The site on this target, a DUF4258 domain-containing protein from Betaproteobacteria, posed a problem of mixed chemistry. Its strands exposed valines, a methionine and aromatic rings alongside acidic and polar groups, while an adjoining helix presented lysines and a histidine. A nanobody had to cover the nonpolar surface without burying charges that had no partner. All structures and binding outcomes described here were computed, not measured.

Target sequence: MGMPNQPLPFKLNDVNLLRLIREAAADTARVFITKHAKQRMRERKITPTQVHDCLRRGNVSEPAHATAKGDWQCSITWRNAGDEITVVTVLMRDENGDWVVVVTVF

Starting nanobody: QVQLQESGGGLVQPGGSLRLSCAASGSIDDLDISGWYRQPPGKQREWVATILDTGNIFYADSVKGRFAISRDNAKNTVYLQMNDLKPEDTAVYYCNALARGEYSWGQGTQVTVSS

Co-folded model of the target and the binder:
């Protein structure tokens, strides 16, 4: 990734947000799964591999929007072998690049 | 539902320091994401800093090196240490937090940096 330290755009569309998420998620060290999301994974029997696959291969299922704190949030859904999972993500940027924060799953 | 209350704002001279506190109460769960925003006079609210429950920290460029966010898990309180304050730091400061998939906001605390 290695992108320069600059603010996320004020407005992102689904295509651009999904591209940035996929780029950041290519490195599993840049994917942070919150305690809440881990609890939901246990409840729904969703594996970390399924979450990473969803981030890399899924499509936007809830439109991209800026949260009140200026982050970009969207839902990504991936269907594989009769299973469907949805990962709610926030894209965050620090001086070293982008992070994908998994807020919840269902 | 988590309730958030900021404190520690006030009037300070340029170059001074303040520490803001954000205490969480009510239905207490671990806060997955916590952070600070500010709204300068006549401007839109802007992001300041974020801390994740793992300890990862992110700062806006405008405050990097001068502000430090931290969290005391035993007190369920988030802090913002603000050093080397400048007039452009004048704003209402809001904390927020994400718990159980929902964001909560405090009511804000005024910080005024003036000579």
């Amino acid at each position: 990734m290695g992108m320069p330290n600059q603010p996320l755009p004020f407005k992102l569309n689904d295509v651009n947000l999904l591209r940035l998420i996929r780029e950041a998620a290519a490195d599993t060290a840049r994917v942070f799964i919150t305690k809440h999301a881990k609890q939901r994974m246990r409840e729904r029997k969703i594996t970390p591999t399924q979450v990473h696959d969803c981030l890399r291969r899924g499509n936007v299922s809830e439109p991209a929007h800026a949260t009140a704190k200026g982050d970009w949030q969207c839902s990504i859904t991936w269907r594989n072998a009769g299973d469907e999972i949805t990962v709610v993500t926030v894209l965050m940027r620090d001086e070293n690049g982008d992070w994908v924060v998994v807020v919840t799953v269902f | 539902q988590v309730q958030l209350q900021e404190s520690g704002g006030g009037l300070v001279q340029p170059g001074g320091s303040l520490r803001l506190s954000c205490a969480a109460s009510g239905s207490i769960d671990d806060l997955d994401i916590s952070g600070w925003y500010r709204q300068p006079p006549g401007k839109q609210r802007e992001w300041v800093a974020t801390i994740l429950d793992t300890g990862n920290i992110f700062y806006a460029d405008s405050v990097k090196g001068r502000f430090a966010i931290s969290r005391d898990n035993a007190k369920n309180t988030v802090y913002l240490q603000m050093n080397d304050l400048k007039p452009e730091d004048t704003a209402v400061y809001y904390c927020n937090a994400l718990a159980r998939g929902e964001y909560s906001w405090g009511q804000g605390t005024q910080v005024t940096v003036s000579s």

Residues are numbered sequentially along each chain, not by an antibody scheme.

In the starting model, the binder's Thr50, Leu52 and Phe58 in CDR2 covered a patch formed by the target's Phe32, Met92 and Trp99. Binder Asp30, Asp32 and Asp53 met the target's Thr34 to His36, and in CDR3, Leu98 lay against target Val103 and Tyr103 against target Lys69. This was the first baseline, meaning the best design so far, from which each new one was made.

## Design 1: CDR1 and CDR2

Changing Leu31 to Val, Ile33 to Asp and Ile57 to Thr gave a design that ranked worse, with no reliable binding arrangement. Of these binder residues, only Ile33 had reached the target, grazing its Val101. A carboxylate facing that nonpolar surface may have been costly, though the substitutions were not tested separately.

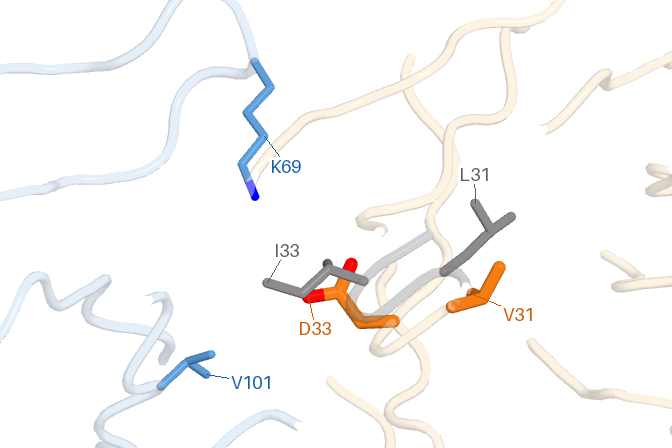
Binder Ile33 to Asp and Leu31 to Val are shown with target Lys69 and Val101, with old side chains gray, new ones orange and target residues blue. Throughout, dashed lines are the polar contacts of just the one model drawn; a bond that most other predictions lack is treated as absent in the text.

## Design 2: CDR1 and CDR3

Ile33 to Asp, this time with Ala99 to Gly and Glu102 to Arg, also ranked lower and could not be placed with confidence. Neither CDR3 residue had held a steady contact. Suspicion again fell on the binder's Asp33, although a more flexible CDR3 or the charge reversal could have contributed.

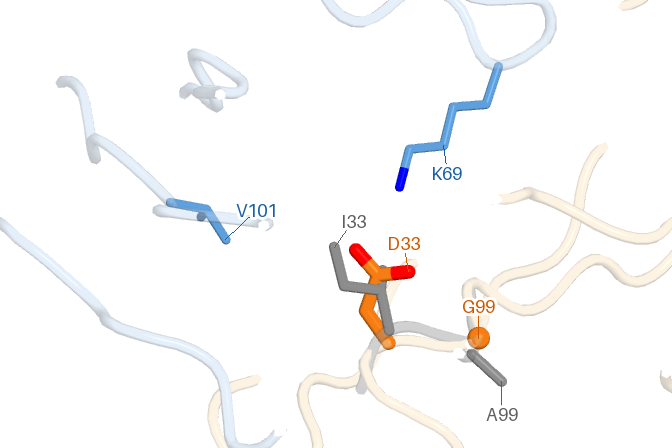
Binder Ile33 to Asp and Ala99 to Gly are overlaid on the baseline pose with target Lys69 and Val101.

## Design 3: positions 30, 56 and 103

With Asp30 to Asn, Asn56 to Ala and Tyr103 to Leu, the binder ranked worse and its position became uncertain. Asp30 had formed a salt bridge with target Lys35, which a neutral amide cannot do, and Tyr103 had rested against target Lys69. Either loss might have mattered, whereas the binder's Asn56 had no lasting contact.

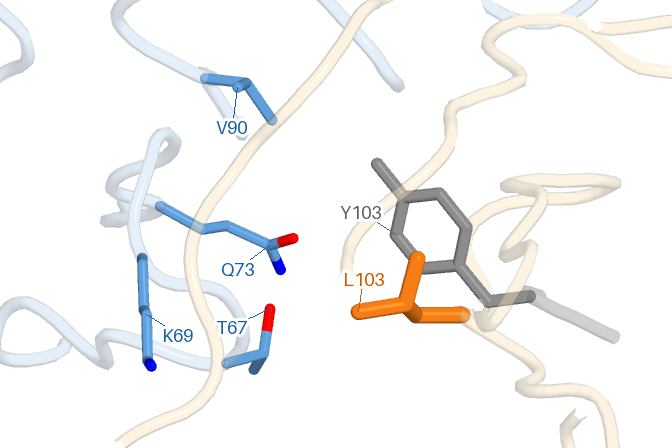
Binder Tyr103 to Leu is shown with target Thr67, Lys69, Gln73 and Val90.

## Design 4: CDR2 and CDR3

The combination of Thr50 to His, Arg100 to Thr and Gly101 to Ser ranked below the baseline, yielding no dependable complex. Thr50 had sat against target Met92, where a larger polar ring may have fitted poorly. The binder's Arg100 and Gly101 had only brushed the target's His36 and Val103, respectively.

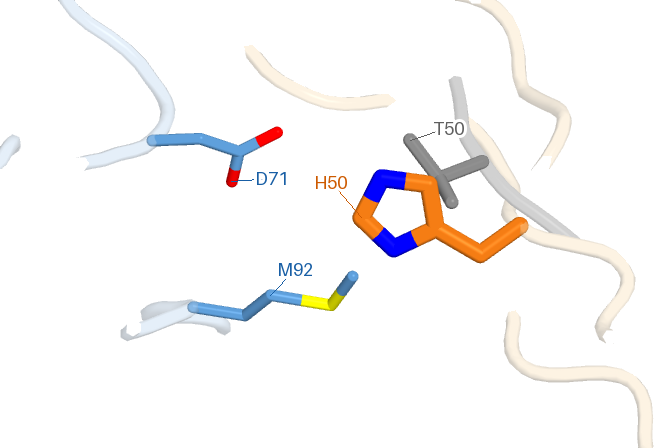
Binder Thr50 to His is shown with target Asp71 and Met92.

## Design 5: positions 32 and 52

Asp32 to Leu and Leu52 to Gln together ranked worse, and the model did not settle on a binding mode. Binder Asp32 had touched target Thr34 and hydrogen-bonded to the backbone of His36, while Leu52 had met the target's Phe32. The pair plausibly mismatched both spots, removing a hydrogen-bond acceptor from one and bringing a polar amide to the other.

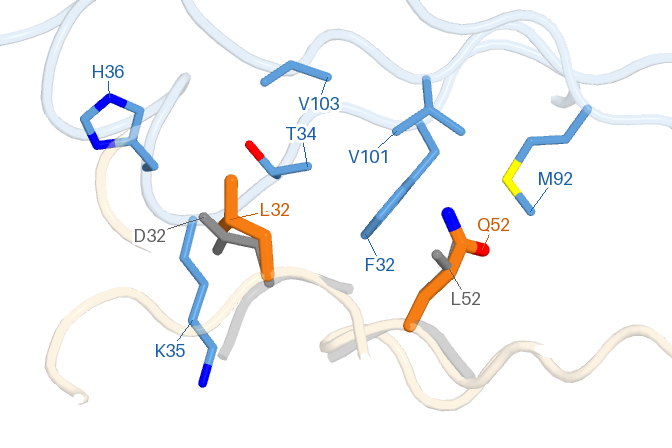
Binder Leu52 to Gln and Asp32 to Leu are overlaid on the baseline pose with target Phe32, Thr34, His36 and Met92.

## Design 6: positions 52, 54 and 96

Leu52 to Val, Thr54 to Val and Asn96 to Gln left the ranking about level. Binder Val52 met the target's Met92 and Val101 instead of Phe32, and binder Ile33 gained contact with Met92 as Thr50 lost it. Val54 stayed clear of the target, and Gln96 skimmed target Ala68 rather than Lys69. Nonpolar contacts seemed merely to have been traded, and the baseline stood.

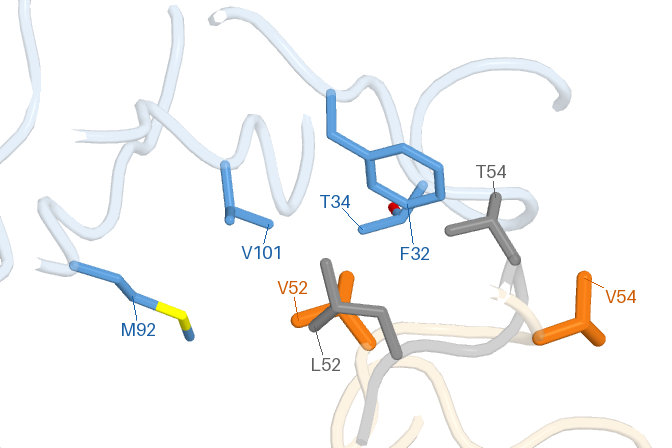
Binder Leu52 to Val and Thr54 to Val are shown with target Phe32, Thr34, Met92 and Val101.

## Design 7: positions 54 and 100

A design carrying Thr54 to Lys and Arg100 to Thr ranked lower and lacked a trustworthy pose. Thr54 had made no steady contact and Arg100 only a marginal one with target His36, so the old contacts did not explain the result.

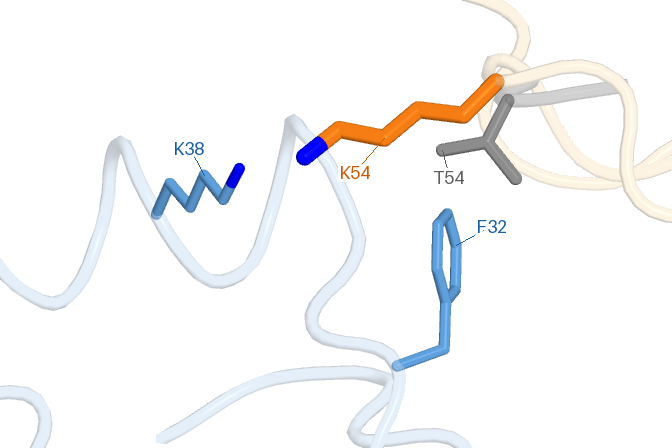
Binder Thr54 to Lys is shown with target Phe32 and Lys38.

## Design 8: positions 57 and 101

Ile57 to Lys with Gly101 to Arg ranked far better. Where the binder's glycine had just reached target Val103, the arginine formed a salt bridge with the target's Glu62 and lay along Val88 and Thr104. Arginine suits such a spot, since its hydrocarbon stem can cover nonpolar surface while its tip reaches an acid. Lys57, like the isoleucine before it, made no steady contact, making Arg101 the likelier, though unproven, cause.

Elsewhere, binder Ile33 settled against target Val101, Thr54 met target Thr34, and Asp53 gained a hydrogen bond to the target's His36 backbone. Binder Tyr37 lost its hydrogen bond to target Lys69, and Phe58 left target Asp94. Both substitutions entered the baseline.

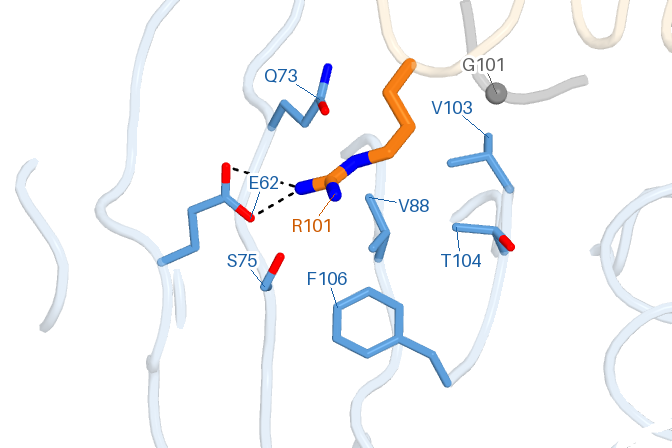
Binder Gly101 to Arg is shown with target Glu62, Val88, Val103 and Thr104.

## Design 9: positions 33 and 101

Ile33 to Ala, paired with Arg101 to Gly, ranked far worse. Alanine lost the isoleucine's contacts with the target's Val90, Val101 and Val103, and glycine gave up the salt bridge to target Glu62. The binder shifted, and its Asp53 traded backbone hydrogen bonds at target Lys35 and His36 for a salt bridge to Lys35. That new pairing apparently did not make up for shortening both side chains.

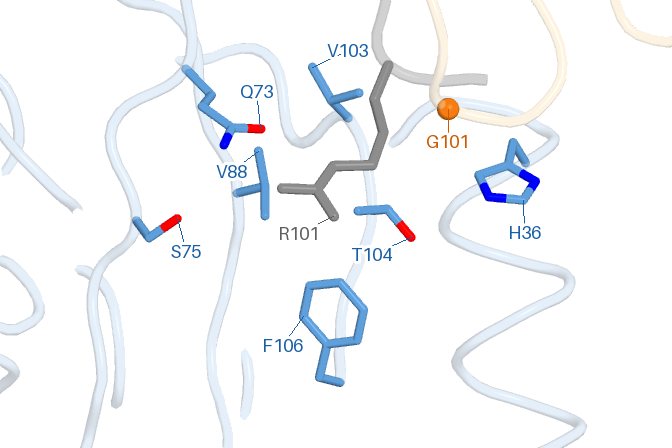
Binder Arg101 to Gly is shown with target His36, Val88, Val103 and Thr104.

## Design 10: positions 58 and 101

The binder ranked far lower with Phe58 to Pro and Arg101 to Lys, and no convincing complex emerged. Phe58 had covered the target's Phe32 and Trp99, and proline both removed that ring and constrained the backbone. Lysine kept the positive charge but might not have reached target Glu62 as arginine did. The two effects could not be separated.

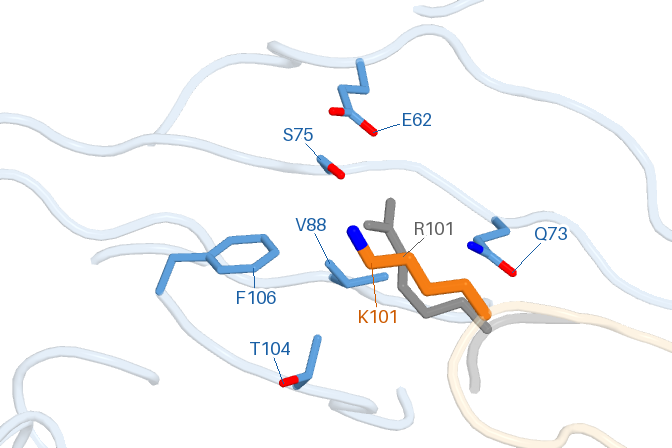
Binder Arg101 to Lys is shown with target Glu62, Ser75, Val88 and Thr104.

## Design 11: positions 33 and 99

Ile33 to Ser and Ala99 to Gly ranked far worse, leaving the binder's placement unresolved. A small polar serine was probably a poor cover for the target's Val90, Val101 and Val103. Binder Ala99 had no steady contact, but glycine there could have loosened CDR3.

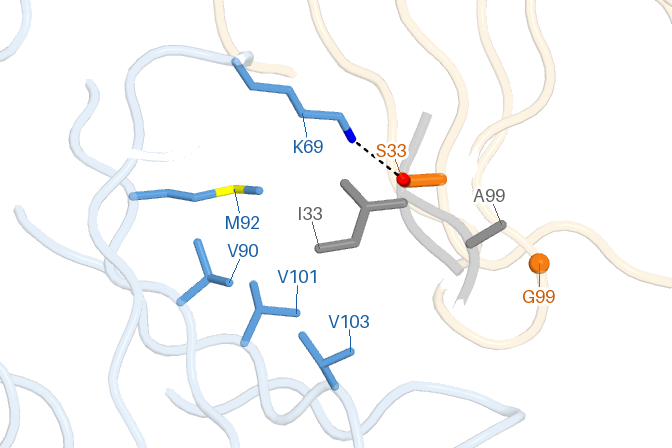
Binder Ile33 to Ser and Ala99 to Gly are shown with target Val90, Met92, Val101 and Val103.

## Design 12: positions 32, 98 and 103

Asp32 to Glu, Leu98 to Tyr and Tyr103 to Phe together ranked better. Binder Tyr98 kept the leucine's contact with target Val103, extended over Val90 and Gln73, and hydrogen-bonded to Gln73, a sensible use of a ring with a polar tip. Binder Phe103 gave up contact with target Lys69 and a hydrogen bond to Asp71, but lay against Thr67, Asp71 and Val90. Glu32 rested on target His36, which the aspartate had only grazed.

Binder Thr50 also reached target Trp99, while Tyr37 left target Lys69. Fuller coverage around the target's Val90 may have driven the gain, and all three substitutions were carried forward.

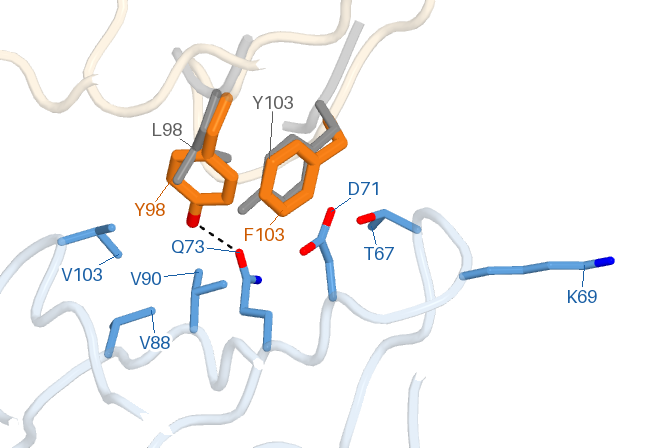
Binder Tyr103 to Phe and Leu98 to Tyr are shown with target Asp71, Gln73, Val90 and Val103.

## Design 13: positions 54, 58 and 101

Introducing Thr54 to Gln, Phe58 to Ile and Arg101 to Tyr made the design rank far lower, with no credible docking. Binder Arg101 had paired with the target's Glu62, hydrogen-bonded to Ser75 and touched Phe106, and tyrosine could not supply the salt bridge. That was a plausible cause, although contacts of Thr54 with target Thr34, and of Phe58 with target Phe32 and Trp99, were also at stake.

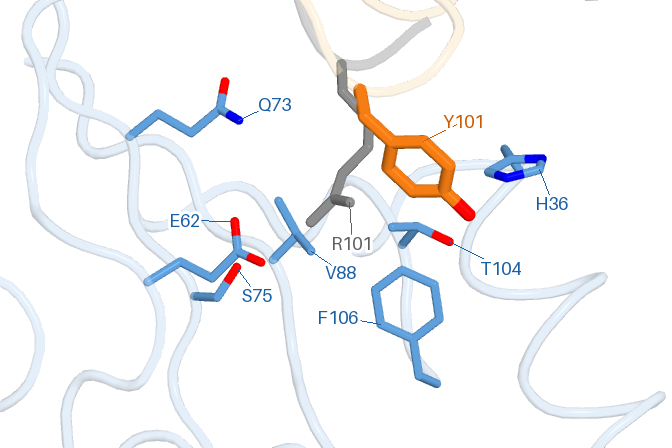
Binder Arg101 to Tyr is shown with target Glu62, Ser75, Val88 and Phe106.

## Design 14: positions 33 and 58

Ile33 to Leu and Phe58 to Ile ranked far higher. Binder Leu33 retained the target's Val90 and Val101 and exchanged Met92 for Val103, while Ile58 still covered target Phe32 and Trp99. The pose shifted, bringing framework Trp47 onto target Met92 and Trp99, and binder Leu52 onto target Thr34. Binder Thr50 left Trp99, and Asp61 lost both a backbone hydrogen bond and a like-charge approach to target Glu95.

Reshaping these side chains while keeping them nonpolar seemed to let the binder seat better, and both joined the baseline. The result also suggested that Ile58 had not been the main problem in design 13.

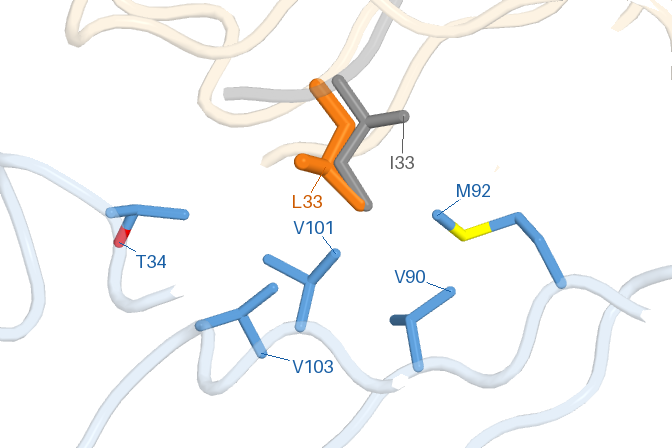
Binder Ile33 to Leu is shown with target Val90, Met92, Val101 and Val103.

## Design 15: positions 54 and 98

Thr54 to Gln with Tyr98 to Arg ranked far worse. Binder Gln54 kept its contacts with the target's Thr34 and Lys35 and added hydrogen bonds to target Lys38 and the target's Ile33 backbone. Arg98 still hydrogen-bonded to target Gln73 but no longer covered it, Val90 or Val103. Binder Leu33 lost those same valines, and Glu32 left target His36. The extra hydrogen bonds apparently could not offset the weaker nonpolar packing.

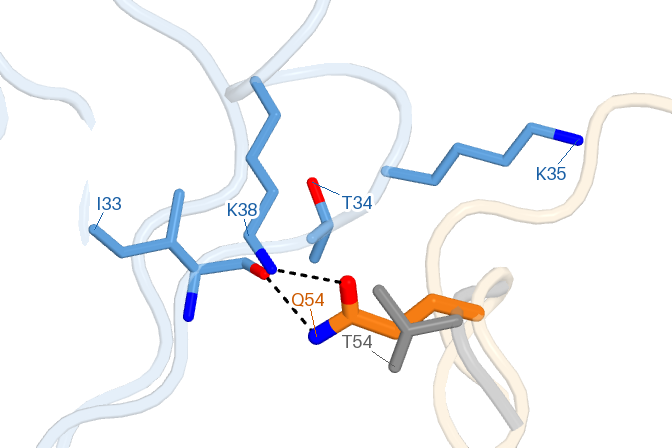
Binder Thr54 to Gln is shown with target Ile33, Thr34, Lys35 and Lys38.

## Design 16: CDR2

Leu52 to Gln, Asp53 to His and Tyr59 to Leu ranked far below the baseline, without a well-defined complex. Leu52 had touched the target's Phe32, Thr34 and Val101, and Asp53 had hydrogen-bonded to the backbone of target Lys35 and His36. Histidine probably could not mimic a carboxylate at the start of that helix, and glutamine again put polarity at a largely nonpolar spot. Tyr59 had only skimmed target Asp94 and Trp99.

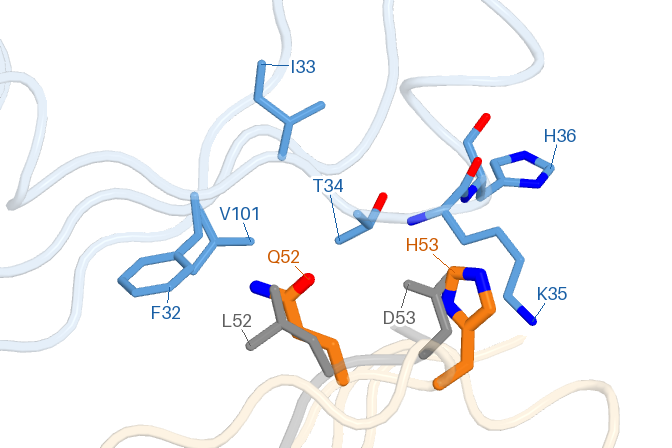
Binder Leu52 to Gln and Asp53 to His are overlaid on the baseline pose with target Phe32, Thr34, Lys35 and His36.

## Design 17: positions 52 and 59

With Leu52 to Tyr and Tyr59 to Arg, the design ranked far worse and its orientation was uncertain. Tyrosine may have been too bulky for the space among the target's Phe32, Thr34 and Val101. Binder Tyr59 had been marginal at the interface, but an effect of its replacement could not be excluded.

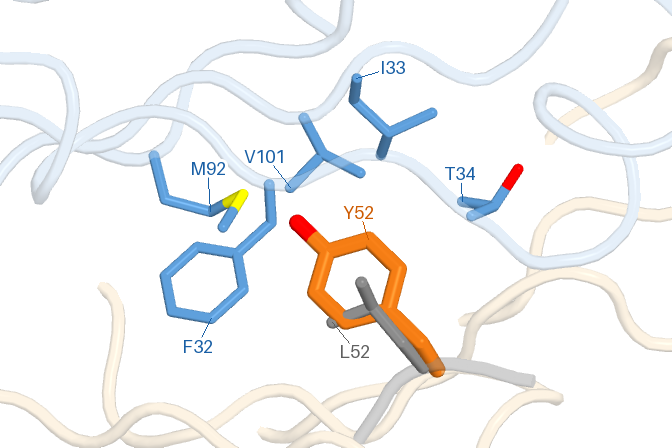
Binder Leu52 to Tyr is overlaid on the baseline pose with target Phe32, Thr34, Met92 and Val101.

## The resulting design

Design 14 was the best overall, ranking far above the start with a confidently predicted interface. It carried Asp32 to Glu, Ile33 to Leu, Ile57 to Lys, Phe58 to Ile, Leu98 to Tyr, Gly101 to Arg and Tyr103 to Phe.

Final nanobody: QVQLQESGGGLVQPGGSLRLSCAASGSIDDLELSGWYRQPPGKQREWVATILDTGNKIYADSVKGRFAISRDNAKNTVYLQMNDLKPEDTAVYYCNAYARREFSWGQGTQVTVSS

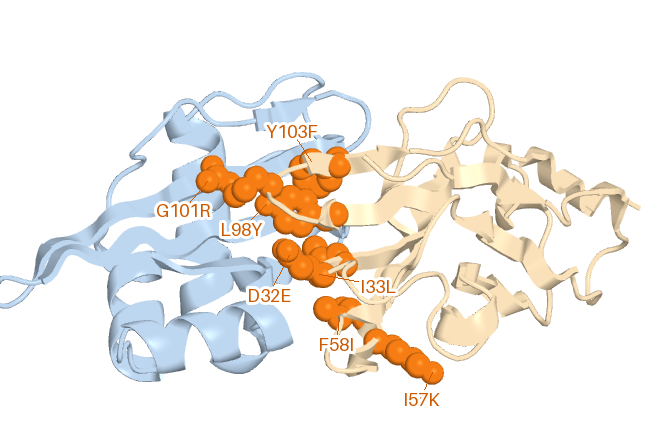
The whole final complex is shown with the target pale blue, the binder pale orange and side chains that differ from the start as orange spheres.

## What the target wanted

The predictions favored close nonpolar coverage of the target's strands. Binder Leu33, Tyr98 and Phe103 gathered around target Val90, with Leu33 and Tyr98 also covering Val103. Binder Trp47, Thr50, Leu52 and Ile58 shared the patch of target Phe32, Met92 and Trp99. Medium-sized aliphatic side chains suited binder positions 33, 52 and 58, and aromatic rings suited 98 and 103.

Around that core, the models favored specific polar partners: binder Arg101 for target Glu62 and Ser75, Asp53 for the target backbone at Lys35 and His36, and the Tyr98 hydroxyl for target Gln73. Framework Trp105 added contacts along the target's Lys69 to Asp71.

The predictions argued against small or polar residues at binder position 33, glutamine or tyrosine at 52, histidine at 50 or 53, proline at 58, arginine at 98, and replacing Arg101. Because substitutions always came in groups, these cautions were inferences, best supported at positions 33 and 101, where several different replacements accompanied lower rankings.